Mutations in a minibinder against a Knr4/Smi1-like domain

The binder covers a surface of strands and loops on a Knr4/Smi1-like domain-containing protein from Bacteroidota. This surface includes a hydrophobic patch, a loop carrying a tryptophan and glycines, and several acidic side chains. The binder is a helical minibinder of 93 residues. All structures and binding effects described here are computed, and none is measured.

Target sequence: MFSKSSNLLTQADIKSLEEIVGYSLPTDFINQYLHFNGGVADKTYFYVEDDDGYVEVSFFIPIKYPSTDLGNIDIATSYSHLVSKGIPNKYLPFAVDWGGNLFSIDLETNKIVLLLMDLGDFTEESIKYLTKGFLNFMKALEEEGDDEEDL

Starting binder sequence: MKKEEMKEILKKIKEKAKEGKFKLQYFKILKIILKAALKQGLITKEEYEELNDKLFDSQPKYFRIFMGNPEDEKDFEALLKTIEELEEKVEKN

Here is the predicted structure of the unmutated complex.
């Protein structure tokens, strides 16, 4: 369940984003965004096994229709910014953690990664693997628990 | 995190914000402090939810700035007020 989602998308809007990024988007990602165009999820904690700790999603970035509630930015703008900084164009950013790192889809492998945006130059150390597939990422999100620690 | 550590960190973040040196990454630290304050009974659940909403009013705007968009100076004032409110509640309790 999402709150603060932006305006609903059509299939044509999805196609336009695919043309911008040069990749087909995963079906599970498309299905989610057709129902909820970005927003604030009710479950926001992702357990990172390698770190034995959690990252917390702040918001999901909308497609085409930026909104004041979600930083007045959209996925295409975020994507273009990453490419302009030399980040490989296979990474599609879709959500932001509270520290400003970017949950992204590796469009070549369908892996979900966290791009660490606070490490200076972008390197292999900037890429943290989370899980494979957008649906698996969504299913892995948890509510805040009594003993959860943020990364 | 102990109450005295919360106070020291909040003071430091507040000083950075006043100097125009606030970093997007500090939102993660503020969230950690907010959760710790709730867990230790320094704030109520209602206060936690209110402060969390105020932090969320600011965080996406700072993300926009980080992504190369124009800065809105009004966001610093609202964020600073939220940090001061959290600082006061931690101090009091």

At the start, the binder's second helix sets K31 and K35 against target E56. Its third helix lays F56, F63 and M67 along the hydrophobic patch, which includes target F59, I61, I73, V96 and L102. Both helices touch target W98.

The first design changes K to L at position 31 and R to I at position 64, and the predicted effect is strongly negative. Originally, binder K31 forms a salt bridge with target E56 and rests on W98, while R64, in the third helix, hydrogen-bonds to the backbone of target N72. The variant cannot be placed reliably on the target. Neither new side chain can make those polar bonds, which may explain the loss, but their effects cannot be separated. The starting design is kept.

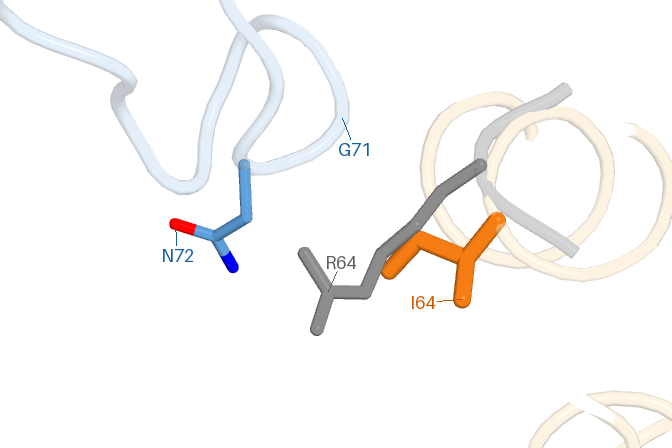
R to I at position 64 near target G71 and N72, with the variant laid onto the earlier pose, the old side chain gray, the new one orange and target residues blue. These views use one predicted model apiece and draw its polar contacts as dashes; the description keeps to bonds found in a majority of the models.

Changing K to H at position 31 and P to A at position 60 makes binding more likely, by the model. Binder H31 replaces the salt bridge with hydrogen bonds to target E56 and W98, and still lies against the tryptophan. A60 only grazes the target where proline pressed on F59 and L70, but alanine may suit the third helix better. Binder K28 also gains a backbone-to-backbone hydrogen bond with target W98, while binder Y48 loses its bond to E144. Either mutation could be responsible, and both are carried forward.

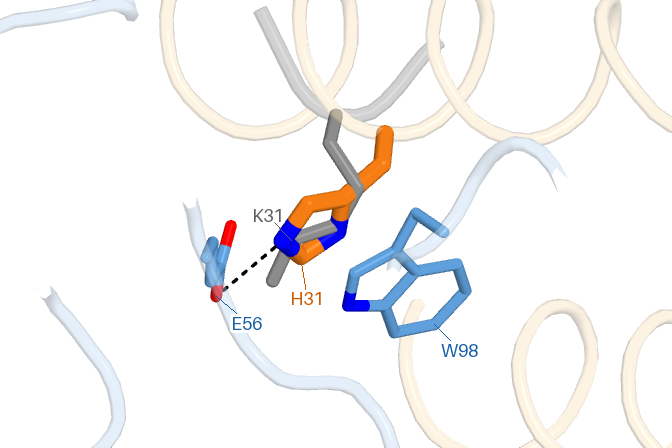
K to H at position 31, with target E56 and W98.

Q to N at position 25, in the second helix, leaves the prediction about the same. Glutamine lies against target D118, whereas the shorter asparagine only brushes G99, suggesting that the D118 contact contributes little. The binder keeps Q25.

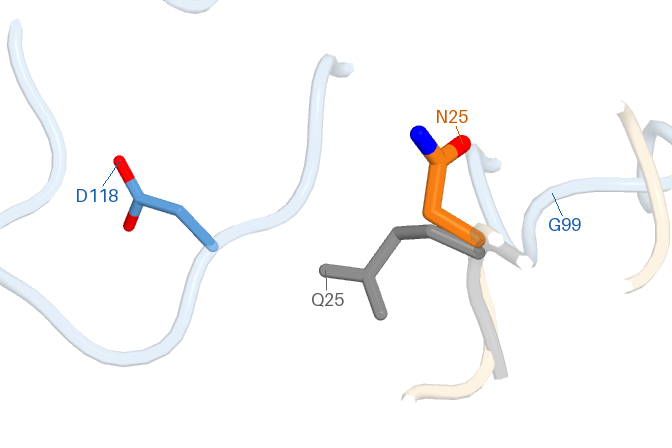
Q to N at position 25, with target G99 and D118.

With F to Y at position 56 and F to R at position 63, the model finds binding far less likely. In the best design so far, F56 contacts target V40, F59 and W98, and F63 sits among target F59, I61, I73, V96 and L102. No dependable bound arrangement emerges for the variant. Burying a charge in this nonpolar patch is probably costly, although the added hydroxyl at position 56 may also matter. Both phenylalanines stay.

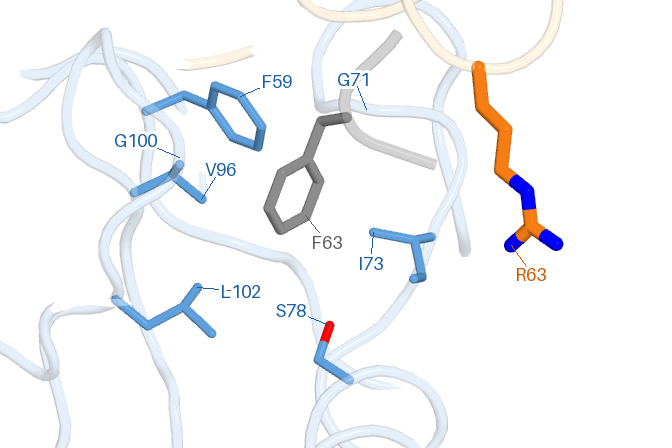
F to R at position 63, laid onto the earlier pose, with target residues including F59, I73, V96 and L102.

R to Q at position 64 has a neutral predicted effect. Glutamine lies along target G71 and N72 without the hydrogen bond that arginine makes to the N72 backbone, so that bond appears dispensable. The mutation is not adopted.

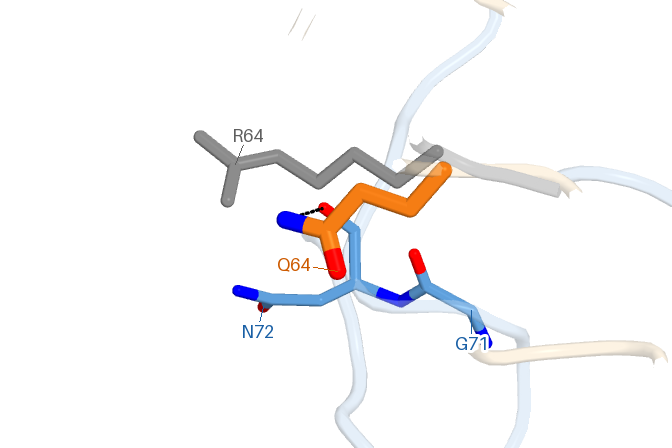
R to Q at position 64, with target G71 and N72.

The next design combines I to K at position 32 with A to K at position 36, and is about as likely to bind, by the model, as the best design so far. Both positions are in the second helix, near the target's acidic tail. Binder I32 skims target D147 and A36 has no lasting contact; afterwards, K32 leans on target L151 and K36 just reaches E149. Neither lysine forms a salt bridge, which may be why the added charge brings no gain. Neither is kept.

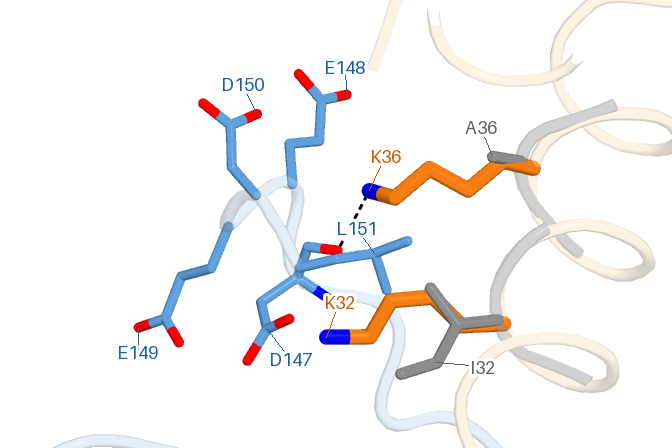
I to K at position 32 and A to K at position 36, with target D147 through L151.

K to L at position 35 makes no clear difference to predicted binding. The lysine hydrogen-bonds to target Y45 and forms salt bridges with E56 and D147, whereas leucine makes only glancing contact. New interactions may compensate, including binder I32 against target L151 and a hydrogen bond from binder K39 to the backbone of target D146. K35 remains.

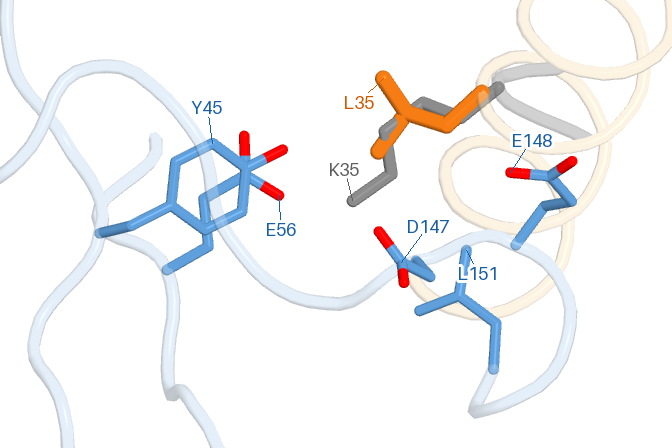
K to L at position 35, with target residues including Y45, E56 and D147.

For L to V at position 24, the predicted effect is neutral. Leucine, in the second helix, rests on target G100, while the shorter valine only skims the loop from W98 to G100. Looser packing here seems tolerated but offers no advantage, and L24 is retained.

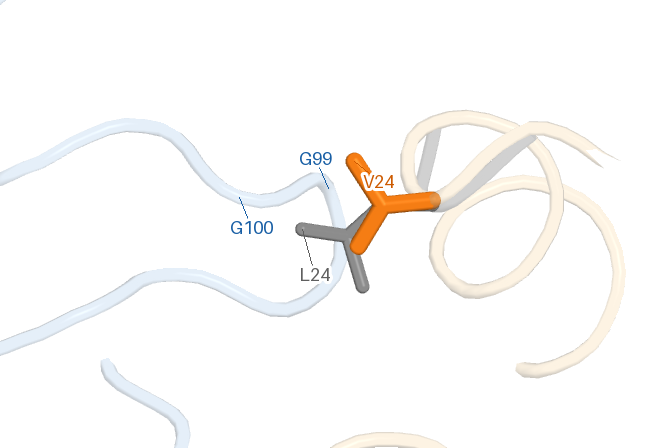
L to V at position 24, with target G99 and G100.

Q to Y at position 25 leaves the design about as likely to bind, by the model. The ring gives up glutamine's contact with target D118 and scarcely meets G99, apparently finding no surface to settle on. The best design so far is unchanged.

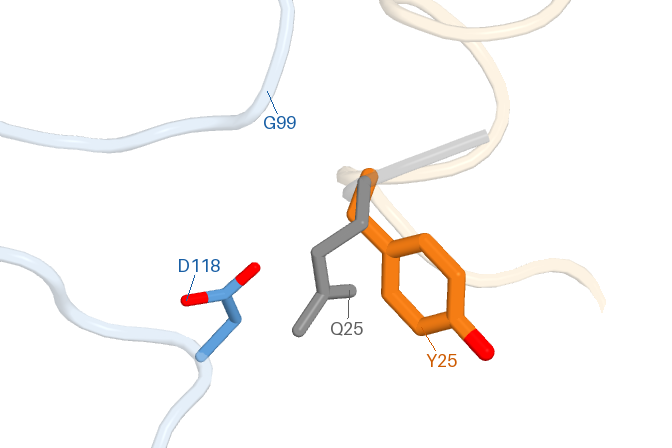
Q to Y at position 25, with target G99 and D118.

N to A at position 69 has a positive predicted effect. This position lies in the loop after the binder's third helix, and neither residue makes a sustained contact with the target. Elsewhere, binder A60 settles against target F59, while binder F27 and N52 ease away from target W98. The contacts do not clearly explain the gain, which may be indirect. A69 is carried forward.

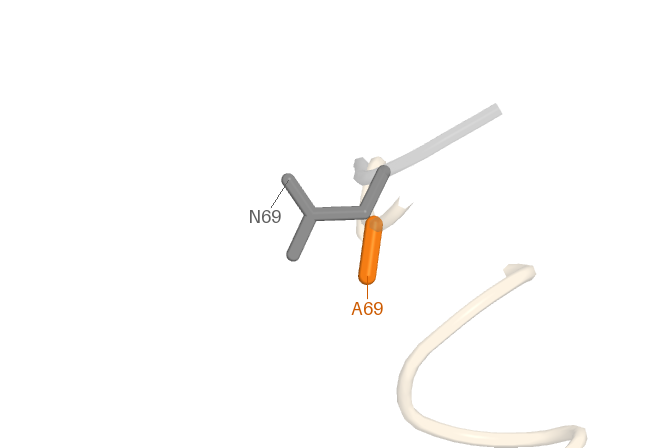
N to A at position 69, with no target residue close enough to be drawn.

Pairing K to I at position 23 with Q to R at position 59 makes the design much less likely to bind, by the model. Position 23, in a binder loop, has no stable target contact before or after. In the third helix, Q59 hydrogen-bonds to target S58; arginine bonds instead to the backbone of target D97 and W98. Binder A60 and F63 lose their packing against target F59 and I61, respectively, and binder M67 loses its backbone hydrogen bond to H81. The longer arginine may unseat the helix, though a contribution from position 23 cannot be excluded. Both mutations are dropped.

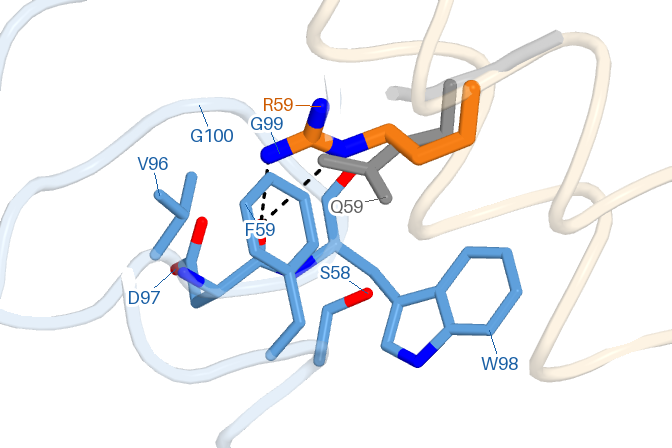
Q to R at position 59, with target residues including S58, D97 and W98.

The predicted effect of F to W at position 63 is negative. Tryptophan keeps the phenylalanine's contacts with target I61, I73, V96 and L102 and also reaches F59 and G71. Touching more of the target need not mean fitting it better, and the larger ring may crowd this site. F63 stays.

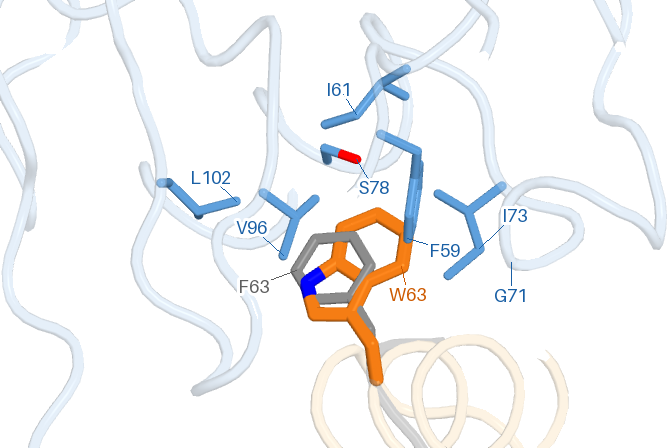
F to W at position 63, with target residues including F59, I61, I73, V96 and L102.

With Q to R at position 25, predicted binding is essentially unchanged. Arginine preserves the contact with target D118 and adds a salt bridge to it. The cost of taking water away from the charges may offset their attraction, and the result fits the indifference of this position to asparagine and tyrosine. Q25 is again retained.

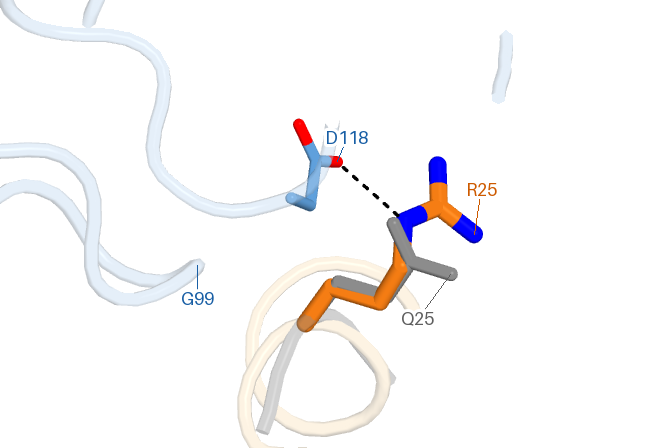
Q to R at position 25, with target G99 and D118.

A design with L to Y at position 24 and R to A at position 64 is more likely to bind, by the model. Binder Y24 covers target G99 as well as G100, plausibly because glycines leave the backbone open to a flat ring. R64 had hydrogen-bonded to the backbone of target G71 and lain along G71 to I73, whereas A64 keeps only the nonpolar contact with I73. Neither mutation is tested alone, and both are carried forward.

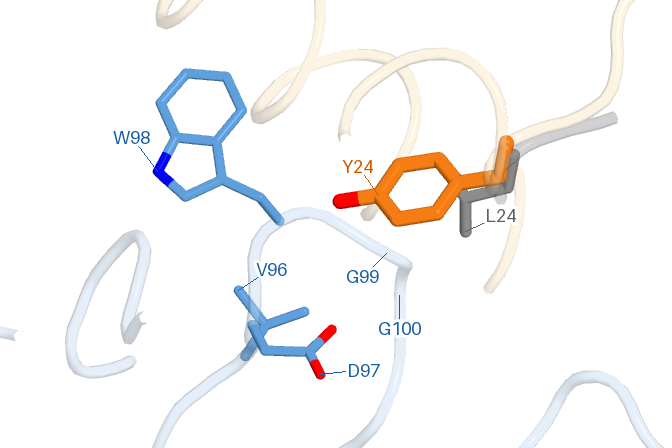
L to Y at position 24, with target V96 through G100.

F to M at position 27, together with K to F at position 61, has a large negative predicted effect. Beforehand, binder F27 in the second helix only brushes target W98, and K61 in the third only brushes target G71. The model finds no trustworthy placement for the variant. Such light contacts do not explain the loss, and a disturbance of the binder's own fold is one possibility. Neither mutation is kept.

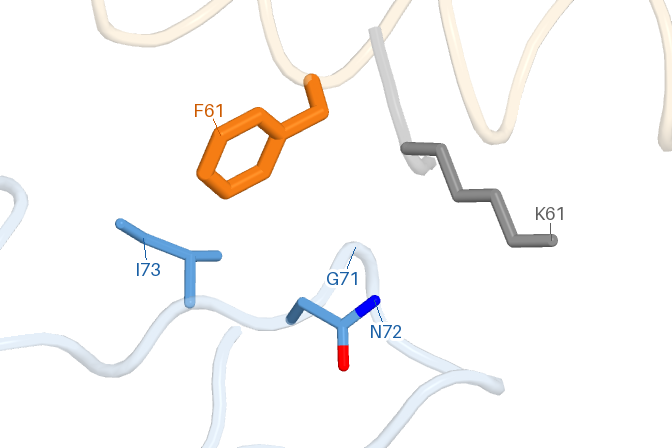
K to F at position 61, with target G71, N72 and I73.

The best design overall carries Y24, H31, A60, A64 and A69. By the model, it is far more likely to bind than the starting design, and its interface is predicted with confidence.

Final binder sequence: MKKEEMKEILKKIKEKAKEGKFKYQYFKILHIILKAALKQGLITKEEYEELNDKLFDSQAKYFAIFMGAPEDEKDFEALLKTIEELEEKVEKN

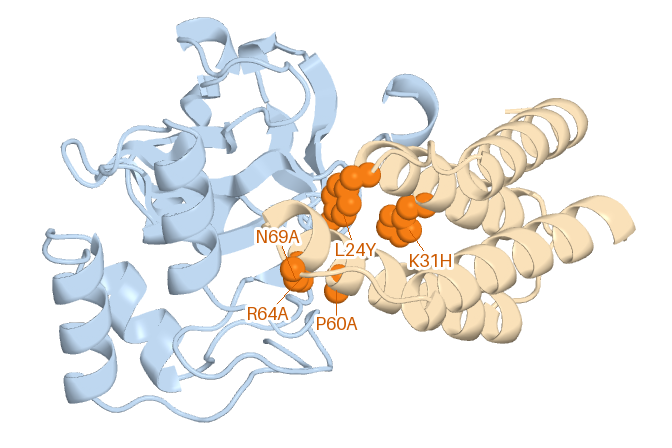
The final complex, with the target pale blue, the binder pale orange and side chains that differ from the start as orange spheres.

The predictions favor a binder that covers the target's hydrophobic patch with F56, F63 and M67 and surrounds target W98 with K28, H31, L55, F56 and Q59. Phenylalanine is preferred to tryptophan at binder position 63. The favored designs keep a polar partner for target E56 at position 31 and a glutamine at position 59 for target S58. Histidine at 31, tyrosine at 24 over the target's glycines, and small alanines at 60 and 64 are each supported only as part of a pair, whereas alanine at loop position 69 helps on its own.

Binder position 25 accepts varied side chains, and positive charge at 25, 32, 35 or 36 shows no clear predicted advantage despite the acidic residues nearby. The predictions argue against extra bulk at 63. They also disfavor the binder combinations L31 with I64, Y56 with R63, I23 with R59, and M27 with F61, without establishing which member of each pair does the harm.